# Reading a Binder Interface, One Swap at a Time

The target is a potassium channel family protein from Nonomuraea; the sequence shown may be only one of its domains.

Target sequence: MVLGLGSFGVSAALSLAEYGLNVLGVDRNREIVHALAGRLDRLAVADSTDLDALRGLGVGEAQRALVAIAQDVVTSVLTTSLLAELGVPEIWARAETVRHGRILERVGAHHVVLPRHGIEVTLMGLHHVAPSQRRV

Starting binder: DEVEYELNHIMTFIGKDGKEVDVPVRLKLSKRTTEKEIKKARKRLLALARKMKDPPKSIRKVRRLIRVYRLIAEEYLGVNLNPDDDEEDDQ

Predicted starting complex, target first:
């Protein structure tokens, strides 16, 4: 699950989908989600800072999540804390600064990605999260 | 001249008519004013939450935001905040 479909989040979601993973992309902006229709198979319009909205997306069954909302510190931290409350086993979160990253760790992020790490480091970590795919 | 950091968020509640109520929450914080400003915001938001369709859910939503604001303020401003806001949970 990728929360926040800015340029980083979109790139991560598309790359994971090309790798064959079942990816749900989430953003609160309906226009952003509509612009990605046809590029991702699973998209949702939701407020990631709403616990019931996250629960309705099936977050309680997700093995891994990426919080790609780095430019809004309040939303980023709140979303990460809710994912931790819902028991997501592996939470990846992008941070704009080391300070932002420390807060994310305090609220339950298992992995924090800084701008200099780039998307490749994030994708390497997320590939180990091959979503609970059953053998066909 | 006193503002060192500004925190902004739009908190969404469900009103008694079933419609969404968007409440902008803007805090202008400094080392001197952080505890007072966060306590003031908490009081205002809790009063609003009690008027919503599901007051316990709305109160929990406020508490999560206030906790996040406190964590950000502690990290960014280096302040030490008193966690006494939990004293009203049982009242």
């Amino acid at each position: 699950m990728v929360l926040g479909l800015g340029s980083f989040g979109v790139s991560a979601a598309l790359s994971l989908a090309e790798y064959g993973l079942n990816v749900l992309g989430v953003d609160r902006n309906r226009e952003i989600v509509h612009a990605l229709a046809g590029r991702l198979d699973r998209l949702a319009v939701a407020d990631s800072t709403d616990l019931d909205a996250l629960r309705g997306l099936g977050v309680g069954e997700a093995q891994r999540a990426l919080v790609a909302i780095a430019q809004d510190v309040v939303t980023s931290v709140l979303t990460t804390s809710l994912l931790a409350e819902l028991g997501v086993p592996e939470i990846w979160a992008r941070a704009e600064t080391v300070r932002h990253g420390r807060i994310l760790e305090r609220v339950g992020a298992h992995h924090v990605v800084l701008p200099r790490h780039g998307i490749e480091v994030t994708l390497m970590g997320l590939h180990h999260v091959a979503p609970s795919q059953r053998r066909v | 001249d006193e503002v060192e950091y500004e925190l902004n968020h739009i908190m969404t509640f469900i009103g008694k008519d079933g419609k969404e109520v968007d409440v902008p929450v803007r805090l202008k914080l400094s080392k001197r004013t952080t505890e007072k400003e966060i306590k003031k915001a908490r009081k205002r938001l809790l009063a609003l939450a009690r008027k919503m369709k599901d007051p316990p859910k709305s109160i929990r939503k406020v508490r999560r935001l206030i906790r996040v604001y406190r964590l950000i303020a502690e990290e960014y401003l280096g302040v030490n905040l008193n966690p006494d806001d939990d004293e009203e949970d049982d009242q």

Every structure and every effect on binding described here is computed from models, not measured at the bench, so read each one as a prediction.

## Strand 1 and the ends of helix 2

Step 1 makes L7I + L81I in the binder. The modelled interface stays about the same, so the starting design remains the incumbent. On strand 1, L7 sits against the target's V74, while I7 only grazes it. Position 81, in a loop, has no lasting contact before or after. Isoleucine is as greasy as leucine, which may be why so little changes.

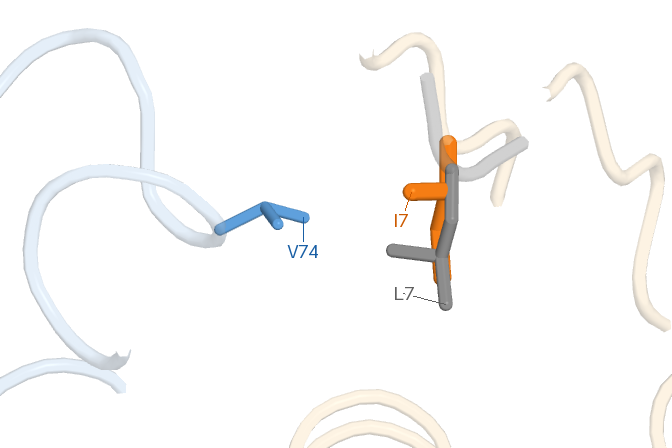
Close-up of L7I with the target's V74; old side chain gray, new one orange, target blue. Only one of the repeated predictions is pictured each time, with dashes for its possible hydrogen bonds; the text counts only contacts that most of the models share.

Step 2 makes K57L + L71Y, both on the binder's helix 2. The modelled interface deteriorates, and the incumbent stays. K57 forms a salt bridge with the target's D52; L57 has no charge to offer and merely brushes it. Y71 does gain contact with the target's R106 and V107, where L71 had only light touches. The lost charge pairing is a likely cause, though the two swaps cannot be separated.

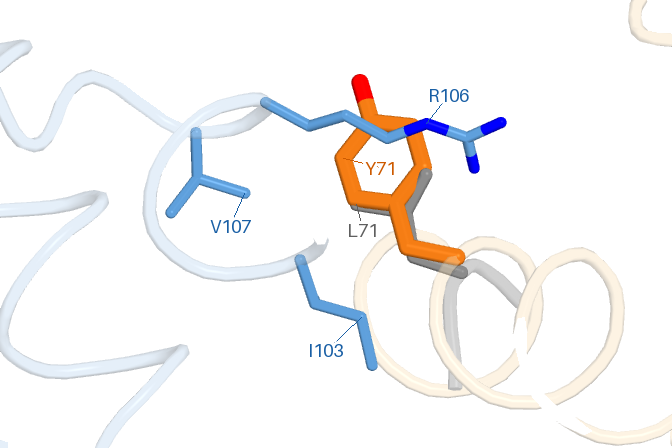
Close-up of L71Y with the target's I103, R106 and V107.

Step 3 makes H9Y + K39R. The modelled interface improves, and the design with Y9 and R39 becomes the incumbent. On strand 1, H9 lies against the target's T49, V74 and L78. Y9 keeps all three and adds a hydrogen bond to T49. Position 39, on helix 1, does not contact the target in either form. Tyrosine, both aromatic and polar, plausibly suits this mixed patch, but the pair was tested together.

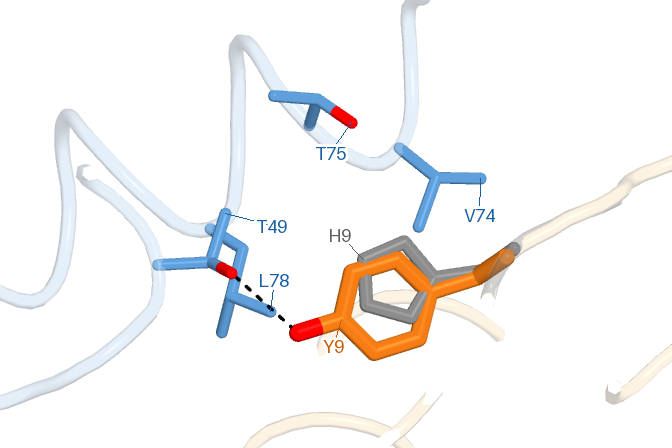
Close-up of H9Y with the target's T49, V74, T75 and L78.

## Strand 1 and the arginine side of helix 2

Step 4 makes Y9H + E74Y. The modelled interface is essentially unchanged, and the incumbent stays. H9 keeps V74 but loses T49 and L78. On helix 2, E74 gives up its salt bridge with the target's R106, and Y74 rests against that arginine instead. Nearby, the binder's L71 gains I103 and its Y5 gains a hydrogen bond to R99. These gains may offset the losses, so the value of Y9 on its own remains open.

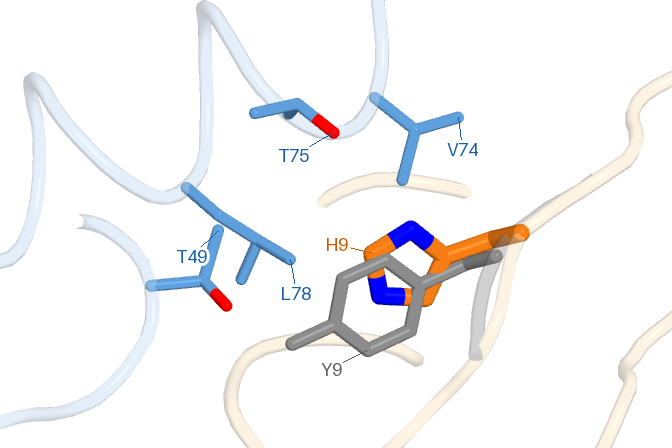
Close-up of Y9H with the target's T49, V74, T75 and L78.

Step 5 makes Y9P + I72W. The modelled interface deteriorates sharply, and the incumbent stays. P9 loses every contact that Y9 makes with T49, V74 and L78. On helix 2, W72 keeps the target's V73 and I103 but loses V74, and the neighbouring E75 loses its packing against R99 and R102. Proline has neither the aromatic ring nor the hydroxyl of tyrosine, a probable part of the damage; the share due to W72 is unknown.

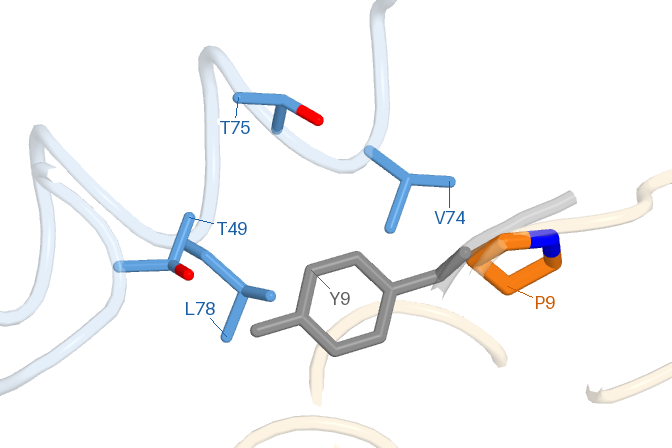
Close-up of Y9P with the target's T49, V74, T75 and L78.

Step 6 makes V68W + Y76T, both on helix 2. Again the modelled interface becomes much worse, and the incumbent stays. V68 nestles among the target's V74, V77 and L78, while Y76 covers R99 and I103. The model cannot place W68 or T76 reliably, so their new contacts are unknown. Tryptophan is far bulkier than valine and threonine far smaller than tyrosine; either mismatch could contribute.

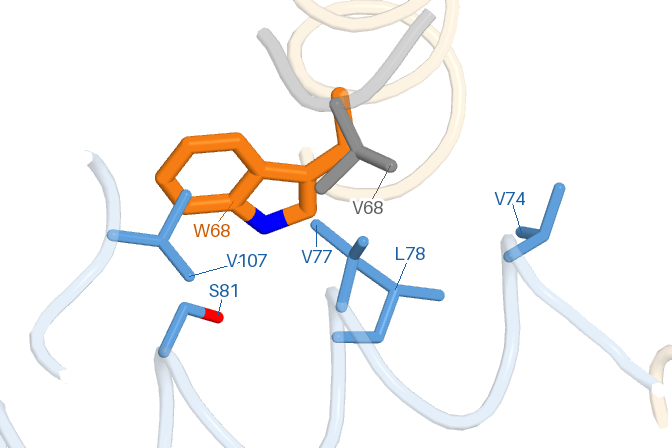
Close-up of V68W with the target's V74, V77, L78, S81 and V107.

Step 7 makes I72V + E75P. The modelled interface deteriorates, and the incumbent stays. V72 holds on to V73 and I103 but loses V74. E75 has salt bridges with the target's R102 and R106; P75 has none, though it still lies against R99 and I103. Losing a negative charge beside two arginines is a reasonable explanation, with the smaller V72 a possible contributor.

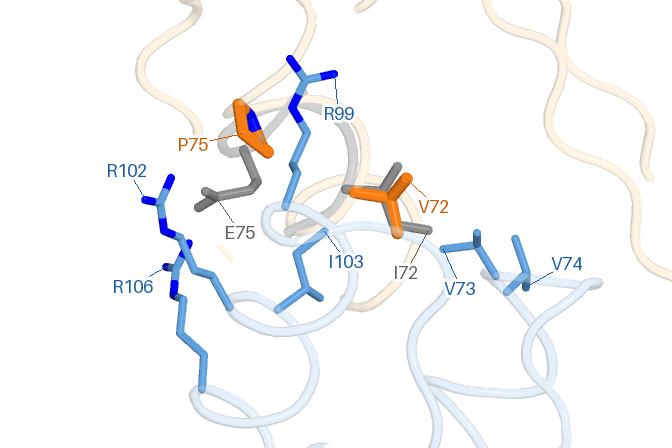
Close-up of I72V and E75P with the target's V73, V74, R99, R102, I103 and R106.

Step 8 makes K61I + Y76I, also on helix 2. The modelled interface suffers a large loss, and the incumbent stays. K61 pairs with the target's D50 through a salt bridge, whereas I61 touches nothing. I76 keeps R99 but gives up I103. One swap removes a charge and the other an aromatic ring, and either loss may matter.

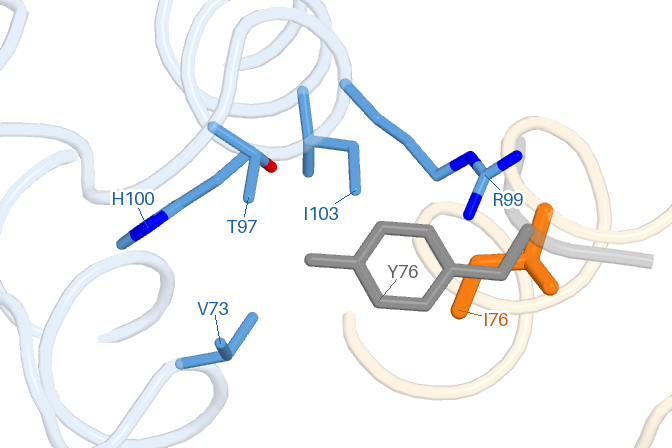
Close-up of Y76I with the target's V73, T97, R99, H100 and I103.

## The interface rim and the core of helix 2

Step 9 makes N8A + L65M. The modelled interface deteriorates, and the incumbent stays. On strand 1, both N8 and A8 only skim the target's D72 and V74. On helix 2, L65 lightly touches V74 and L78, and M65 keeps only the L78 touch. Such small differences do not really explain the result.

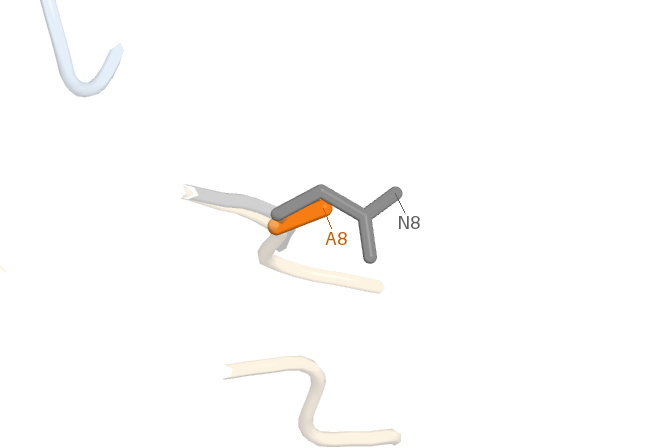
Close-up of N8A; no target residue is close enough to be drawn.

Step 10 makes T34A + R70Y. The modelled interface improves, and the design with A34 and Y70 added becomes the incumbent. Neither position, 34 on helix 1 or 70 on helix 2, contacts the target before or after. Elsewhere L71 gains I103, while Y69 and I72 each lose V74. The contacts do not account for the gain, and nothing separates the two swaps.

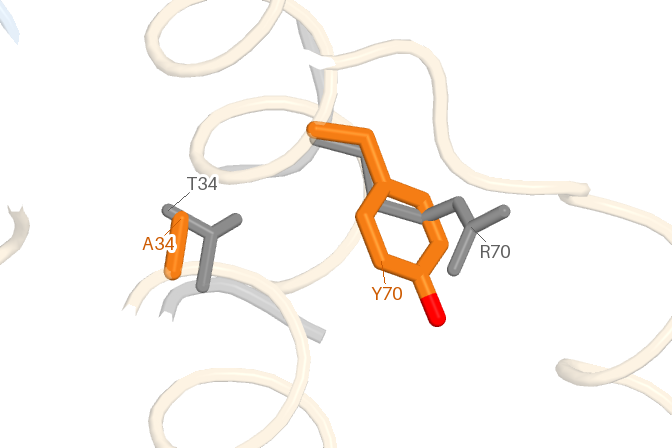
Close-up of T34A and R70Y; no target residue is close enough to be drawn.

Step 11 makes Y76F + D84E. The modelled interface holds level, and the incumbent stays. F76 keeps R99 and I103 and adds the target's V73 and H100. Position 84, on helix 3, is away from the target in both forms. Phenylalanine retains the aromatic ring, which may be the feature that matters here more than the hydroxyl.

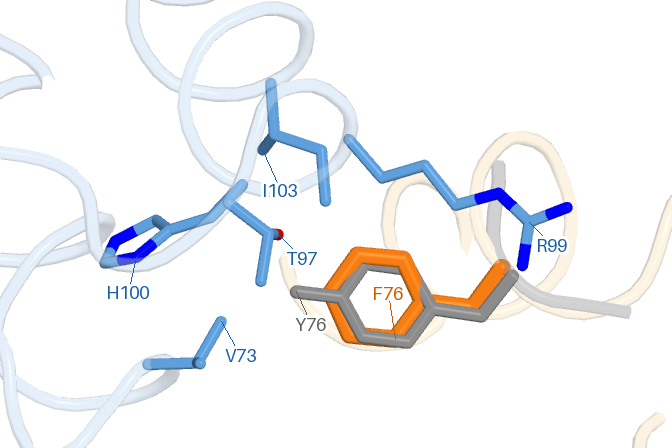
Close-up of Y76F with the target's V73, T97, R99, H100 and I103.

Step 12 makes Y5W + K57N. The modelled interface deteriorates, and the incumbent stays. On strand 1, Y5 has a faint touch on R99 that W5 loses. N57 is polar but uncharged, so the salt bridge with D52 disappears, as it did with L57 in step 2. That shared loss points to the lysine's charge, although each test included another swap.

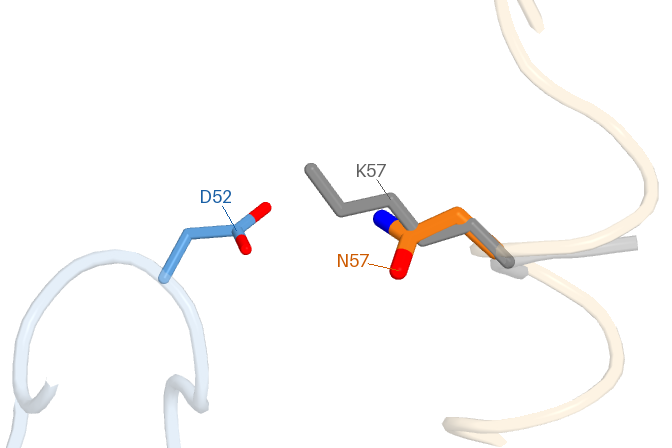
Close-up of K57N with the target's D52.

## The charged end of helix 2 and its neighbours

Step 13 makes L65I + E75R. The modelled interface falls a long way, and the incumbent stays. I65 touches V74 and L78 as lightly as L65 does. E75 has salt bridges with R102 and R106; R75 still packs against R99, R102 and I103, but its positive charge now sits near that of R106. Repulsion between like charges is the likeliest reason.

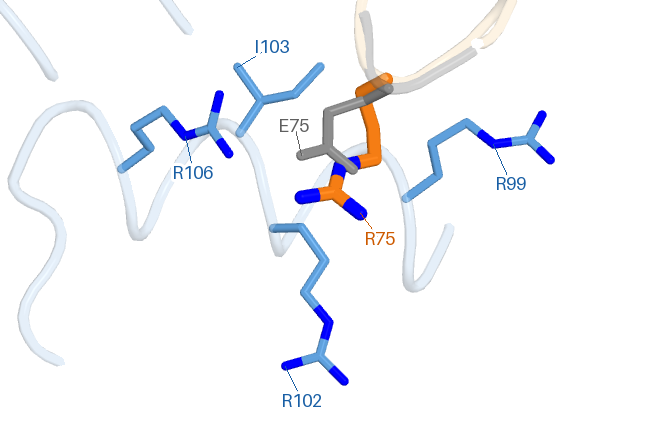
Close-up of E75R with the target's R99, R102, I103 and R106.

Step 14 makes L7F + Y76D. The modelled interface deteriorates, and the incumbent stays. F7 remains against V74. D76 keeps R99 but loses I103, and no salt bridge appears despite its negative charge. Swapping a large aromatic for a small charged group probably costs greasy contact.

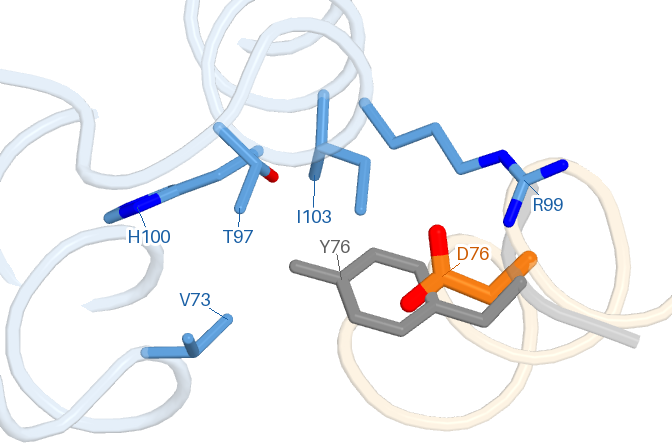
Close-up of Y76D with the target's V73, T97, R99, H100 and I103.

Step 15 makes N8Y + E75Y. The modelled interface deteriorates heavily, and the incumbent stays. Y8 only grazes D72, just as N8 does. Y75 retains R102 and I103 and forms a hydrogen bond to R106, but both salt bridges are gone. The uncharged tyrosine seems a poor substitute for glutamate between two arginines.

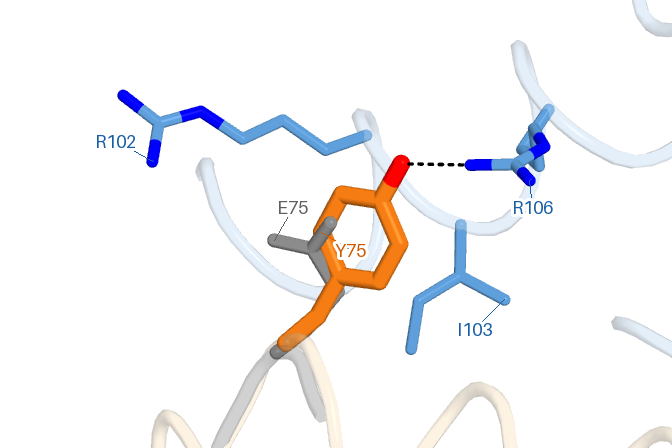
Close-up of E75Y with the target's R102, I103 and R106.

Step 16 makes L7I + L65K. The modelled interface drops severely, and the incumbent stays. I7 again only grazes V74, a change that came with little effect in step 1. K65 lies against L78, yet Y9 loses its hydrogen bond to T49 and its packing on T49 and L78. A charged lysine in a greasy patch is the likelier culprit, though the combination could matter.

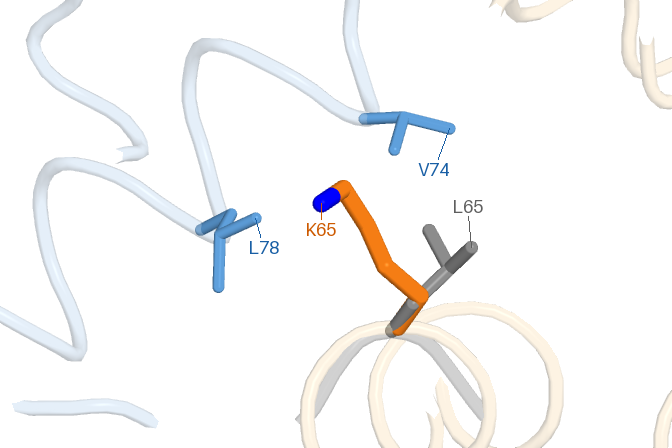
Close-up of L65K with the target's V74 and L78.

Step 17 makes F13L + N80T. The modelled interface barely shifts, and the incumbent stays. F13 on strand 1 and N80 in a loop are both clear of the target, and so are their replacements, which fits the flat result.

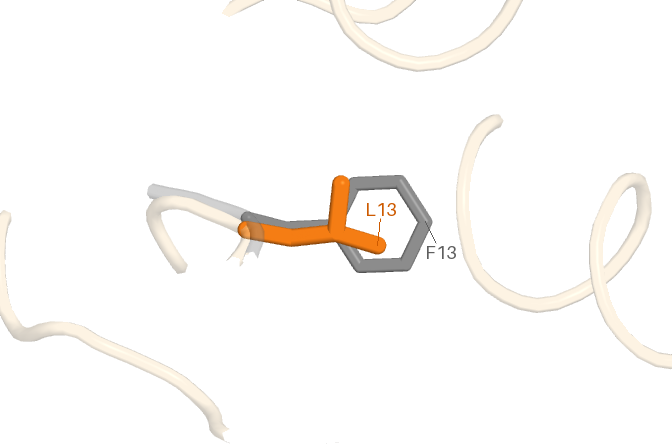
Close-up of F13L; no target residue is close enough to be drawn.

The overall best is therefore the step 10 design, which carries H9Y, K39R, T34A and R70Y and is predicted to bind better than the start.

Final binder: DEVEYELNYIMTFIGKDGKEVDVPVRLKLSKRTAEKEIRKARKRLLALARKMKDPPKSIRKVRRLIRVYYLIAEEYLGVNLNPDDDEEDDQ

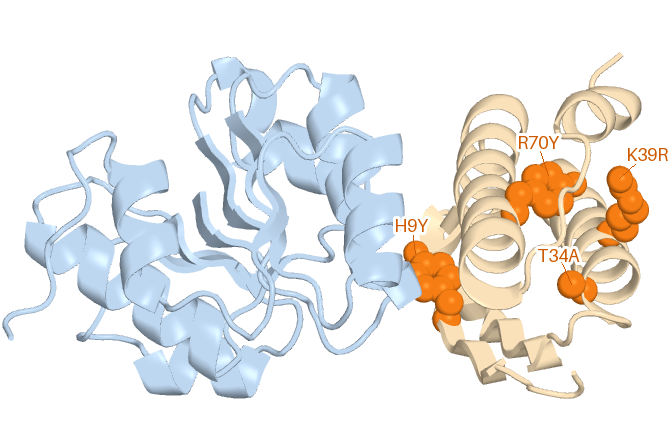
The whole final complex, target pale blue and binder pale orange, with the side chains that differ from the start as orange spheres.

## What this target wants from a binder

The predictions favor a greasy centre flanked by charge. Against the target's V73, V74, V77, L78 and I103, they favor keeping L7, L65, V68 and I72, with no charge at 65 and no tryptophan at 68 or 72. Most of these swaps came in pairs, so the individual verdicts are tentative.

Position 9 suits a side chain that can reach T49, V74 and L78. Tyrosine does this best in the models, histidine may serve, and proline is one to avoid.

Position 76 favors an aromatic ring over R99 and I103: phenylalanine holds level, while threonine, isoleucine and aspartate all appear in weaker designs.

Charge should oppose charge. E75 faces R102 and R106, and proline, arginine and tyrosine there all accompany losses. E74 looks more replaceable. K57 belongs opposite D52; R64, never varied, pairs with E85. K61 can pair with D50, but that bridge is absent from the final model, so its worth is less certain.

Finally, positions 34, 39 and 70 change in the improved designs without touching the target. Contacts alone do not explain everything the predictions reward.